A nanobody against a DUF732 domain-containing protein, mutant by mutant

The target was a DUF732 domain-containing protein from Acidimicrobiales.

Target sequence: MTFRSLVLATVLVGGVLAGCGGDDRPSDAAWSVIWDGERGLVPTEAELTAGGRDLCDELVGLYRERFDDLMPTPSEGLDDAVDAWTEQAEQIAFECPTDPEILAAEYEALRRLEAEIDAGLAAG

Starting nanobody, numbered sequentially along the chain: DVQLQESGGGLVQAGGSLRLSCAASGSLSDFSVVGWWRQAPGKEREFVARINKYGKTFLADSVKGRFTISIDSAENTLALQMNRLKPEDTAVYYCFARRSTDYWGQGTQVTVSS

Here is the predicted structure of the unmutated complex.
Amino acid sequence: MTFRSLVLATVLVGGVLAGCGGDDRPSDAAWSVIWDGERGLVPTEAELTAGGRDLCDELVGLYRERFDDLMPTPSEGLDDAVDAWTEQAEQIAFECPTDPEILAAEYEALRRLEAEIDAGLAAG
Amino acid sequence: DVQLQESGGGLVQAGGSLRLSCAASGSLSDFSVVGWWRQAPGKEREFVARINKYGKTFLADSVKGRFTISIDSAENTLALQMNRLKPEDTAVYYCFARRSTDYWGQGTQVTVSS
């Protein structure tokens, strides 16, 4: 009784706490729909250049409001990559660079993080 | 696959107006962004306007105050209202829609005569 009760109580308590923390991640397929929808909000270099400061200012607010929907990801490995991608997108909008070389470098970093995320989804 | 078809292009005098429409085979609400680009002869394709899935619109500086972008949800069409047209607005206008990738229409010619 004590052994069985302790194991059962530990499993129920541990399962609820650990399961909520560890087992509540979305599937790759469910998360991929969210990922596609939210990453599509990020403009191309050409769009950002044409939209200028006014577009950058909207994106700062939009990203802050919407990118929380990307968490949790399907796996712990993707958490870091998605956090880094989000920070990079926010940095681009906040800095709003007008120098084409700076903008291109910032977008290259963003695309590399997107490729890392996409590769992580395919491996999963 | 998503199919996009533009209409409403034509010849107009400077100062005039045109309304472009883009019909989509799928629901426009399923895209992150929909919008318009244009390409003048001998130039690269340039951004004109976009509207995102949350209803936020942006227009390029060259068309702000003259152009308006909207979605007609009942007709599932994207529209571009172009007022006070100038000869430099002459171009092929392309509808686009973005999900995981960009989908493009075939283009419609707009010609603004002086």

All structures and outcomes here are computer predictions of how the two chains might fit together, and none was measured.

The first mutant, D30S/N52D, scored above the starting design. Binder position 30, in CDR1, made no lasting contact with the target as either aspartate or serine. Position 52, in CDR2, lay against target L41 both before and after the swap, as might be expected of two side chains with nearly the same shape. Together the edits moved a negative charge from one loop to another, but the contacts did not explain the gain, and neither edit could be credited alone. Both were kept, and this mutant became the template, the best design so far and the base for further edits.

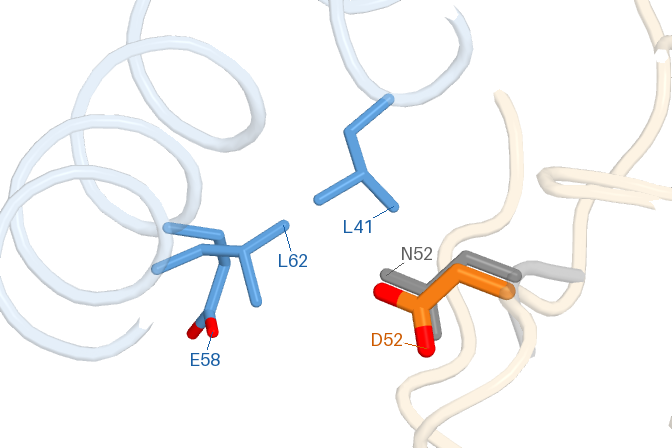
N52D near target L41, E58 and L62, with the old side chain in gray, the new one in orange and target residues in blue. Throughout, dashed lines are the polar contacts of just the one model drawn; the text follows the consensus of the predictions, so the two can differ.

K53Y/Y54W scored far below the template. In CDR2, binder K53 had formed a salt bridge with target E38, while Y54 had hydrogen-bonded to that glutamate and rested against target L41 and R66. The new Y53 hydrogen-bonded to E38 and R66 and took up contact with L41. W54 lay against target L62 and R66 but no longer bonded to E38. The bulkier pair therefore found plenty to touch, yet it gave up a charge pair and the original tyrosine's hydrogen bond, either of which may have mattered more. The template stayed as it was.

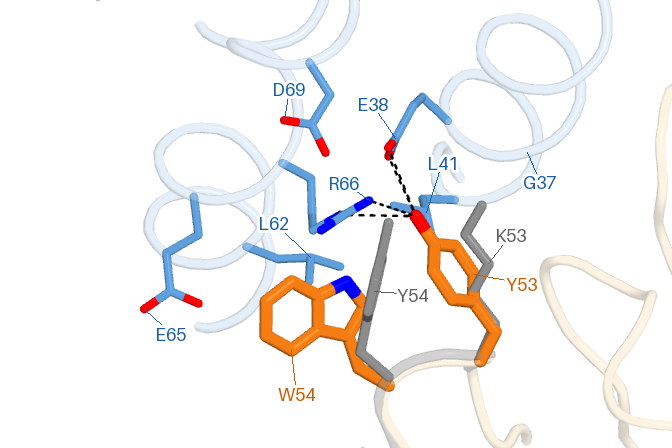
K53Y/Y54W with target G37, E38, L41, L62 and R66.

With F58D/S100T, the design fell far below the template and could no longer be placed reliably on the target. Binder F58, in CDR2, had covered target G51, D54 and L55, whereas S100 in CDR3 had only grazed target D36 and R39. A glycine in a helix leaves a shallow spot where a flat ring can settle, here with a leucine alongside. Aspartate would remove that nonpolar cover and bring a negative charge toward the target's D54. F58D was thus the likelier cause, though it was not tested alone, and both edits were dropped.

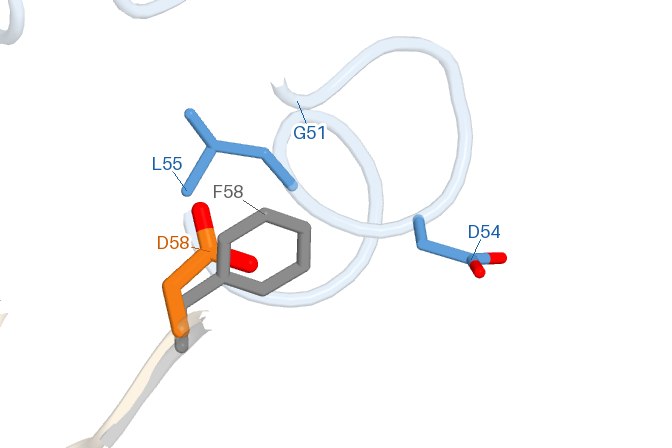
F58D laid onto the template's pose, beside target G51, D54 and L55.

Y54D/R98W also scored far below the template and was discarded, with no dependable binding mode predicted. Binder R98, in CDR3, had lain against target G40 and formed a salt bridge with target E47, a pairing that tryptophan cannot make. At binder position 54, aspartate would take the ring away from target L41 and R66 and put an acid near target E38. Two well-connected side chains went at once, so their shares of the loss could not be separated.

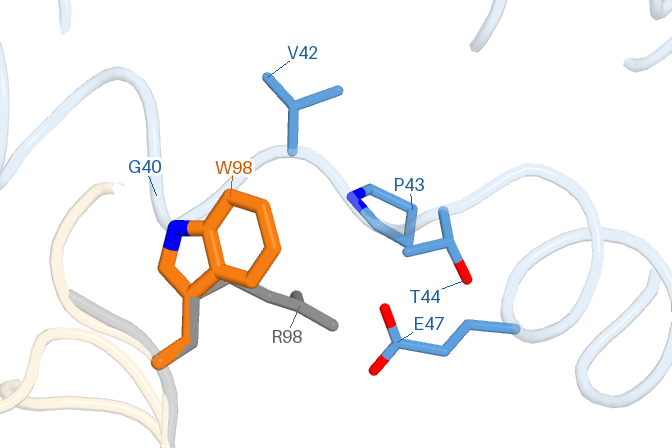
R98W laid onto the template's pose, near target G40, V42, P43, T44 and E47.

The single edit D102E lifted the design above the template. Binder D102, in CDR3, had brushed target T44, and the longer glutamate sat close to target E47, a meeting of like charges that would ordinarily be unfavorable. Elsewhere, binder S32 gained contact with target L41 and binder S100 with target R39, while binder R98 lost its contact with target G40. The gain belonged to this edit, but its own contacts did not account for it; a small resettling of the loops was one possibility. E102 was carried forward in the new template.

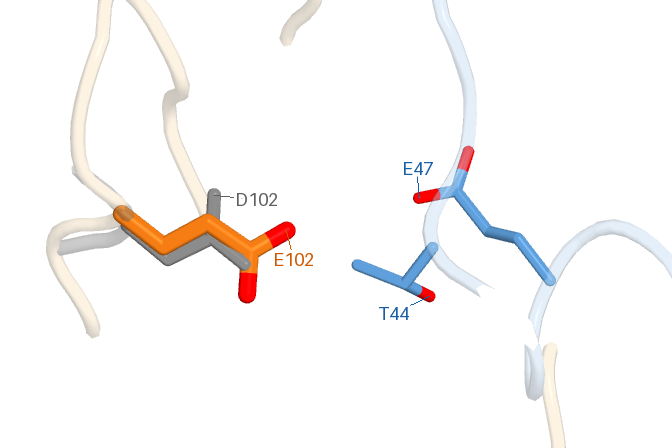
D102E beside target T44 and E47.

S32A/T101D scored about level with the template. Binder S32, in CDR1, had hydrogen-bonded to the backbone of target D36 and G37 and touched target G40 and L41. Alanine lost those bonds but still fitted against G37, G40 and L41. Binder position 101, in CDR3, stayed clear of the target with either residue. Unless the two edits offset each other, the serine hydroxyl appeared to be dispensable. Neither edit was adopted.

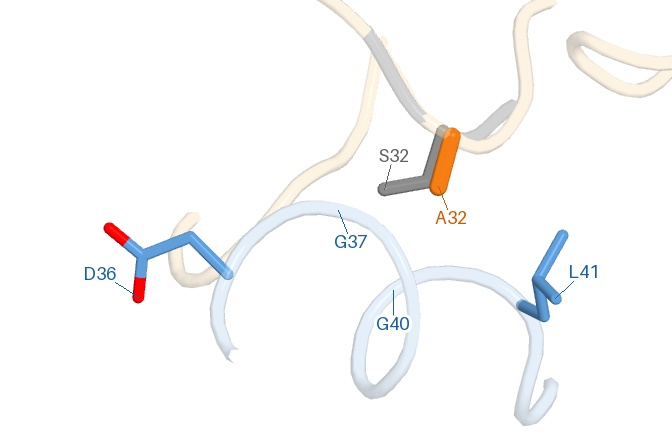
S32A against target D36, G37, G40 and L41.

S32G/K56N came in above the template. With no side chain at binder position 32, the serine's contacts gave way to a direct hydrogen bond between the binder's backbone and that of target G37. In CDR2, K56 had only skimmed target E58, and N56 touched target L62 just as lightly. Binder R98 also gained contact with target P43. Target G37 and G40 leave the helix backbone exposed, so a binder glycine plausibly allowed a close approach, although K56N may have contributed too. This mutant became the template.

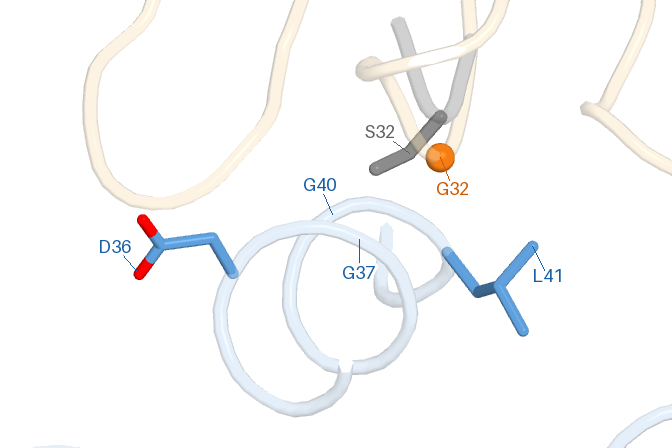
S32G facing target D36, G37, G40 and L41.

R50H/Y54D scored far below the new template. Binder R50, in CDR2, had done three jobs: it hydrogen-bonded to the backbone of target L41, formed a salt bridge with target E47 and lay against target L55. The shorter, mostly neutral histidine kept only a hydrogen bond to E47. The binder shifted on the target, its D54 and D52 both formed salt bridges with target R66, and its S100 gained backbone hydrogen bonds with target D36. These new polar contacts evidently did not make up for what the arginine and tyrosine had supplied, and the edits were set aside.

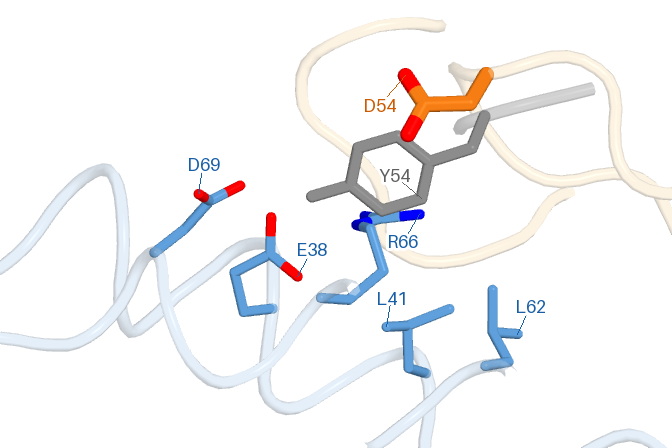
Y54D near target E38, L41, L62, R66 and D69.

On its own, R98G sent the design far below the template and left its position on the target uncertain. In this template, binder R98 hydrogen-bonded to the backbone of target G40 and V42, lay against target P43 and paired with target E47. Arginine suits such a site, where a helix gives way to a loop, because its charged tip can donate hydrogen bonds to exposed carbonyls while also meeting a carboxylate. Glycine offers none of this. The single edit showed how much the prediction depended on R98, which was retained.

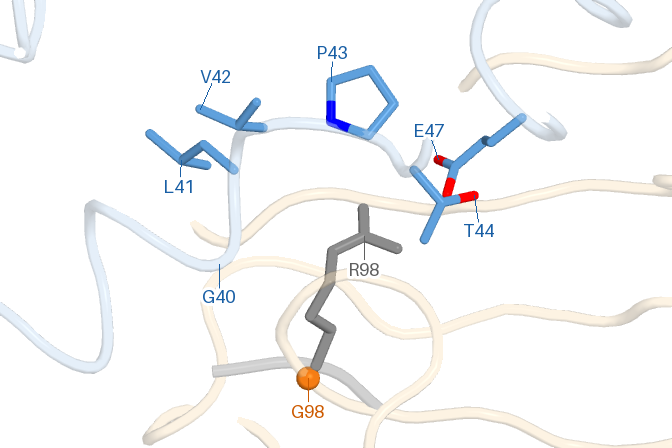
R98G laid onto the template's pose, beside target G40, L41, V42, P43, T44 and E47.

Y54G/F58A scored far below the template, and no trustworthy complex emerged. Binder Y54 had engaged target E38, L41 and R66, while binder F58 had spread across target G51, D54, L55 and E58. Glycine and alanine are too small to cover either patch. Since neither adds bulk or charge, the loss probably reflected missing contacts rather than a clash or repulsion, though the extra flexibility of glycine could also have loosened CDR2. Both rings stayed in the template.

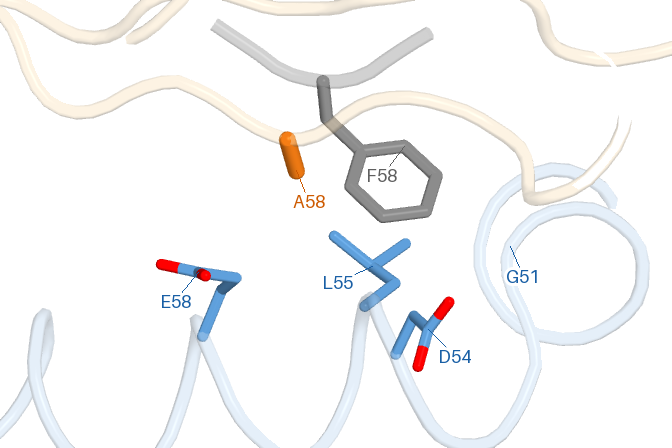
F58A beside target G51, D54, L55 and E58.

The pair Y54W/R98H ended far below the template, again without a settled placement. Tryptophan kept an aromatic ring at binder position 54 but lacked the hydroxyl that tyrosine could offer target E38. Histidine at binder position 98 had neither the reach nor the dependable charge to bridge target E47 and the backbone of G40 and V42. Because removing R98 alone had already been so costly, this mutant said little about tryptophan itself. It was not kept.

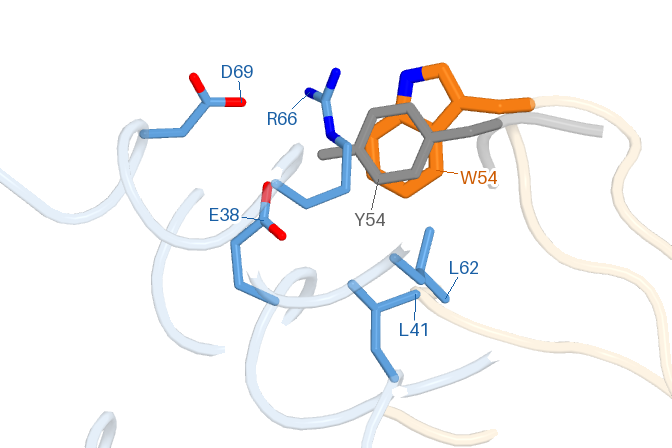
Y54W among target E38, L41, L62, R66 and D69.

D52N/T57G scored below the template. Binder position 52, restored to its original asparagine, still lay against target L41, and position 57, also in CDR2, made only glancing contact with target E58 before and after. The visible loss was elsewhere, as binder R50 no longer touched target L55. The result fitted the idea that D52 had helped in the first mutant, but glycine at 57 could equally have disturbed the loop. The template kept D52 and T57.

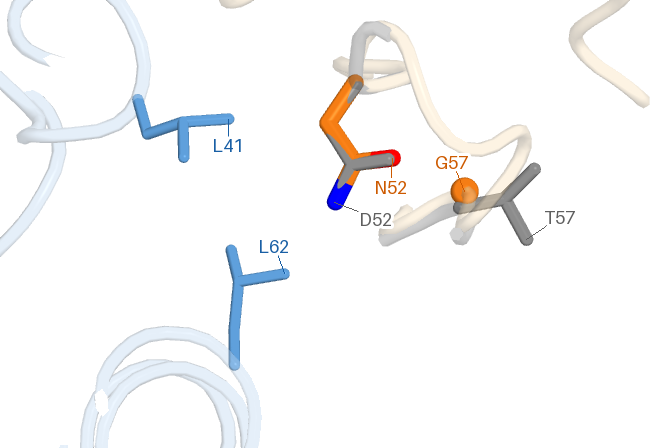
D52N/T57G with target L41 and L62.

R50K fell far below the template, with no reliable arrangement of the two chains. Lysine preserved the positive charge at binder position 50, so charge alone was apparently not enough. The broad, flat tip of arginine can donate hydrogen bonds in several directions, and R50 had reached both target E47 and the backbone of target L41 while touching target L55. The single amino group of lysine probably could not reproduce that geometry. R50 remained.

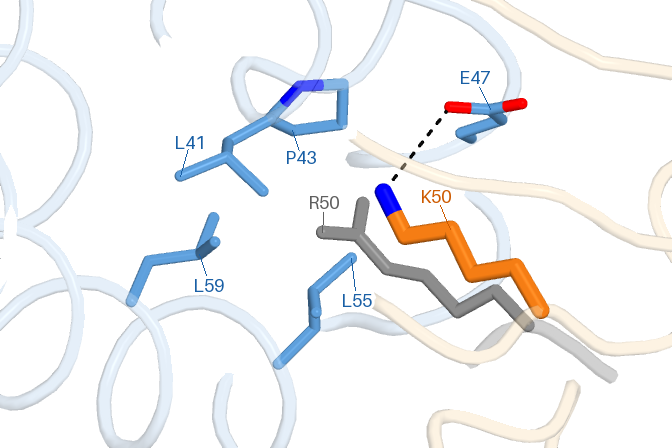
R50K near target L41, P43, E47, L55 and L59.

G32N scored far below the template as well. The binder's asparagine hydrogen-bonded to the backbone of target D36 and lay against target G37 and G40, but the backbone-to-backbone bond with G37 disappeared. Other contacts went with it: binder V33 left target L41, binder R50 left target L55, and binder R98 lost its bond to the backbone of target V42. Glycine, serine and alanine had all been accommodated at this position, which suggested that the larger asparagine wedged the surfaces apart. G32 was kept.

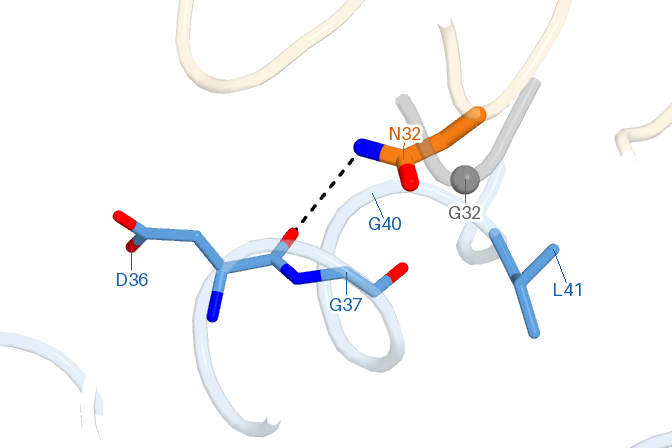
G32N against target D36, G37, G40 and L41.

K53R/F58N landed below the template. Binder R53 preserved the salt bridge with target E38 and added contacts with target G37 and L41. Binder N58, however, touched only target L55, where phenylalanine had also covered G51, D54 and E58. Contact with target E47 was lost by binder F47 and gained by binder F96. The shrunken footprint at position 58 seemed the likelier source of the drop, although the two edits were not separated. Neither went forward.

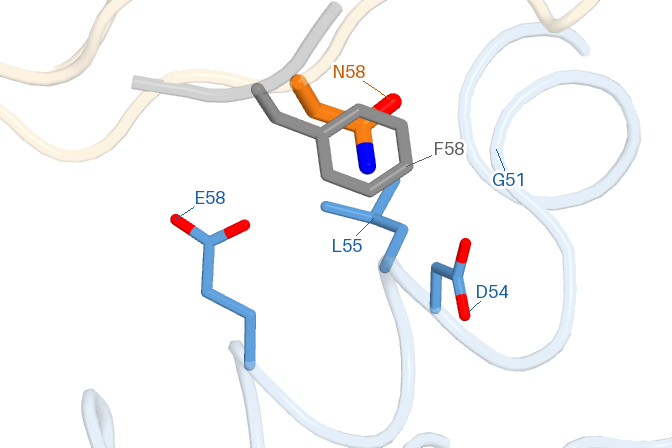
F58N beside target G51, D54, L55 and E58.

Y54N/R98N scored far below the template and yielded no convincing complex. Asparagine can form hydrogen bonds, but it is short and uncharged. At binder position 54 it could hardly span target E38, L41 and R66, and at position 98 it could not form the salt bridge with target E47. Polarity without reach seemed a poor substitute, and the template was unchanged.

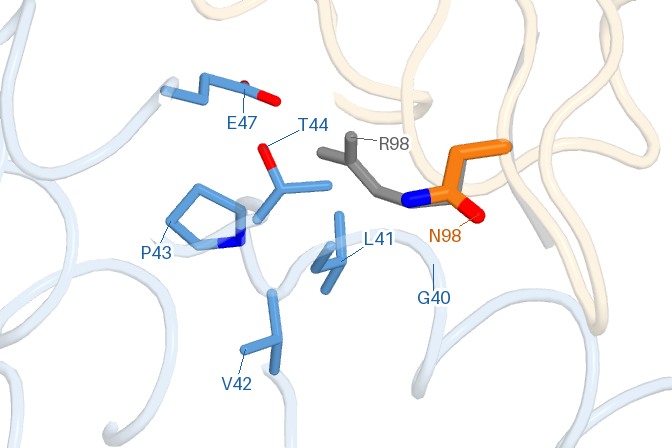
R98N laid onto the template's pose, near target G40, V42, P43 and E47.

R50M/R98F likewise came out far below the template, with its placement unresolved. Both binder arginines had paired with target E47 and hydrogen-bonded to the target backbone between G40 and V42. Methionine and phenylalanine supplied bulk but would leave that carboxylate and those carbonyls without their partners. The outcome agreed with the single edits at both positions, and the mutant was rejected.

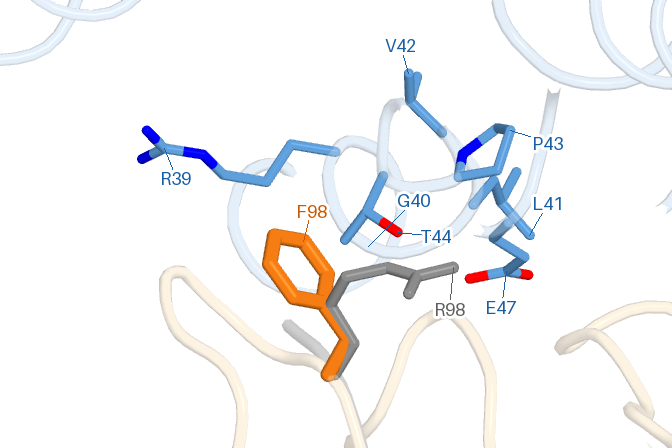
R98F laid onto the template's pose, near target G40, V42, P43 and E47.

The best design overall was therefore the template carrying D30S/S32G/N52D/K56N/D102E. It scored far above the starting nanobody, and its interface was predicted with confidence.

Final sequence: DVQLQESGGGLVQAGGSLRLSCAASGSLSSFGVVGWWRQAPGKEREFVARIDKYGNTFLADSVKGRFTISIDSAENTLALQMNRLKPEDTAVYYCFARRSTEYWGQGTQVTVSS

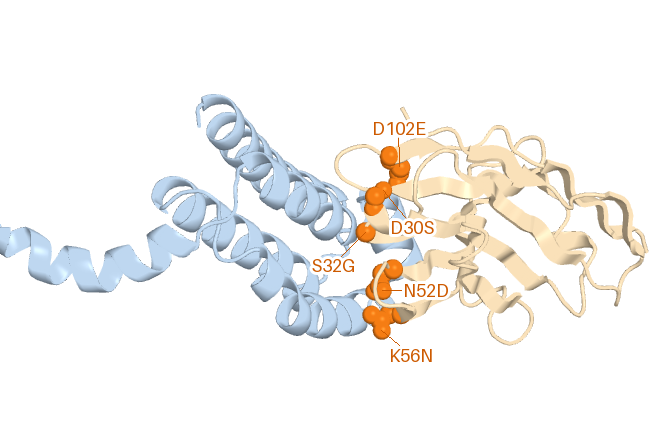
The whole final complex, with the target in pale blue, the binder in pale orange and the side chains that differ from the start as orange spheres.

The predictions favored, most clearly, arginines at binder positions 50 and 98, both paired with target E47 and bonded to the backbone of target G40 to V42. Every mutant that replaced either scored far lower, even with lysine at 50. They also favored a very small residue at binder position 32, against the glycine-bearing helix of the target, with glycine in the best design and asparagine apparently too large.

In CDR2, the favored designs had tyrosine at 54 against target E38, L41 and R66, phenylalanine at 58 over target G51 and L55, and a positive residue at 53 for target E38, though these were only ever changed alongside other edits. Binder W37 and F47 lay around target A46, E47 and A50, and binder K64 paired with target D54, but none of the three was varied. Glutamate was favored over aspartate at binder position 102 for reasons the contacts left open, and S30, D52 and N56 were retained without individual evidence. On these predictions, the changes to avoid were replacing either arginine, crowding position 32, and trading the CDR2 rings for small or acidic side chains, even where the replacement made new hydrogen bonds or salt bridges.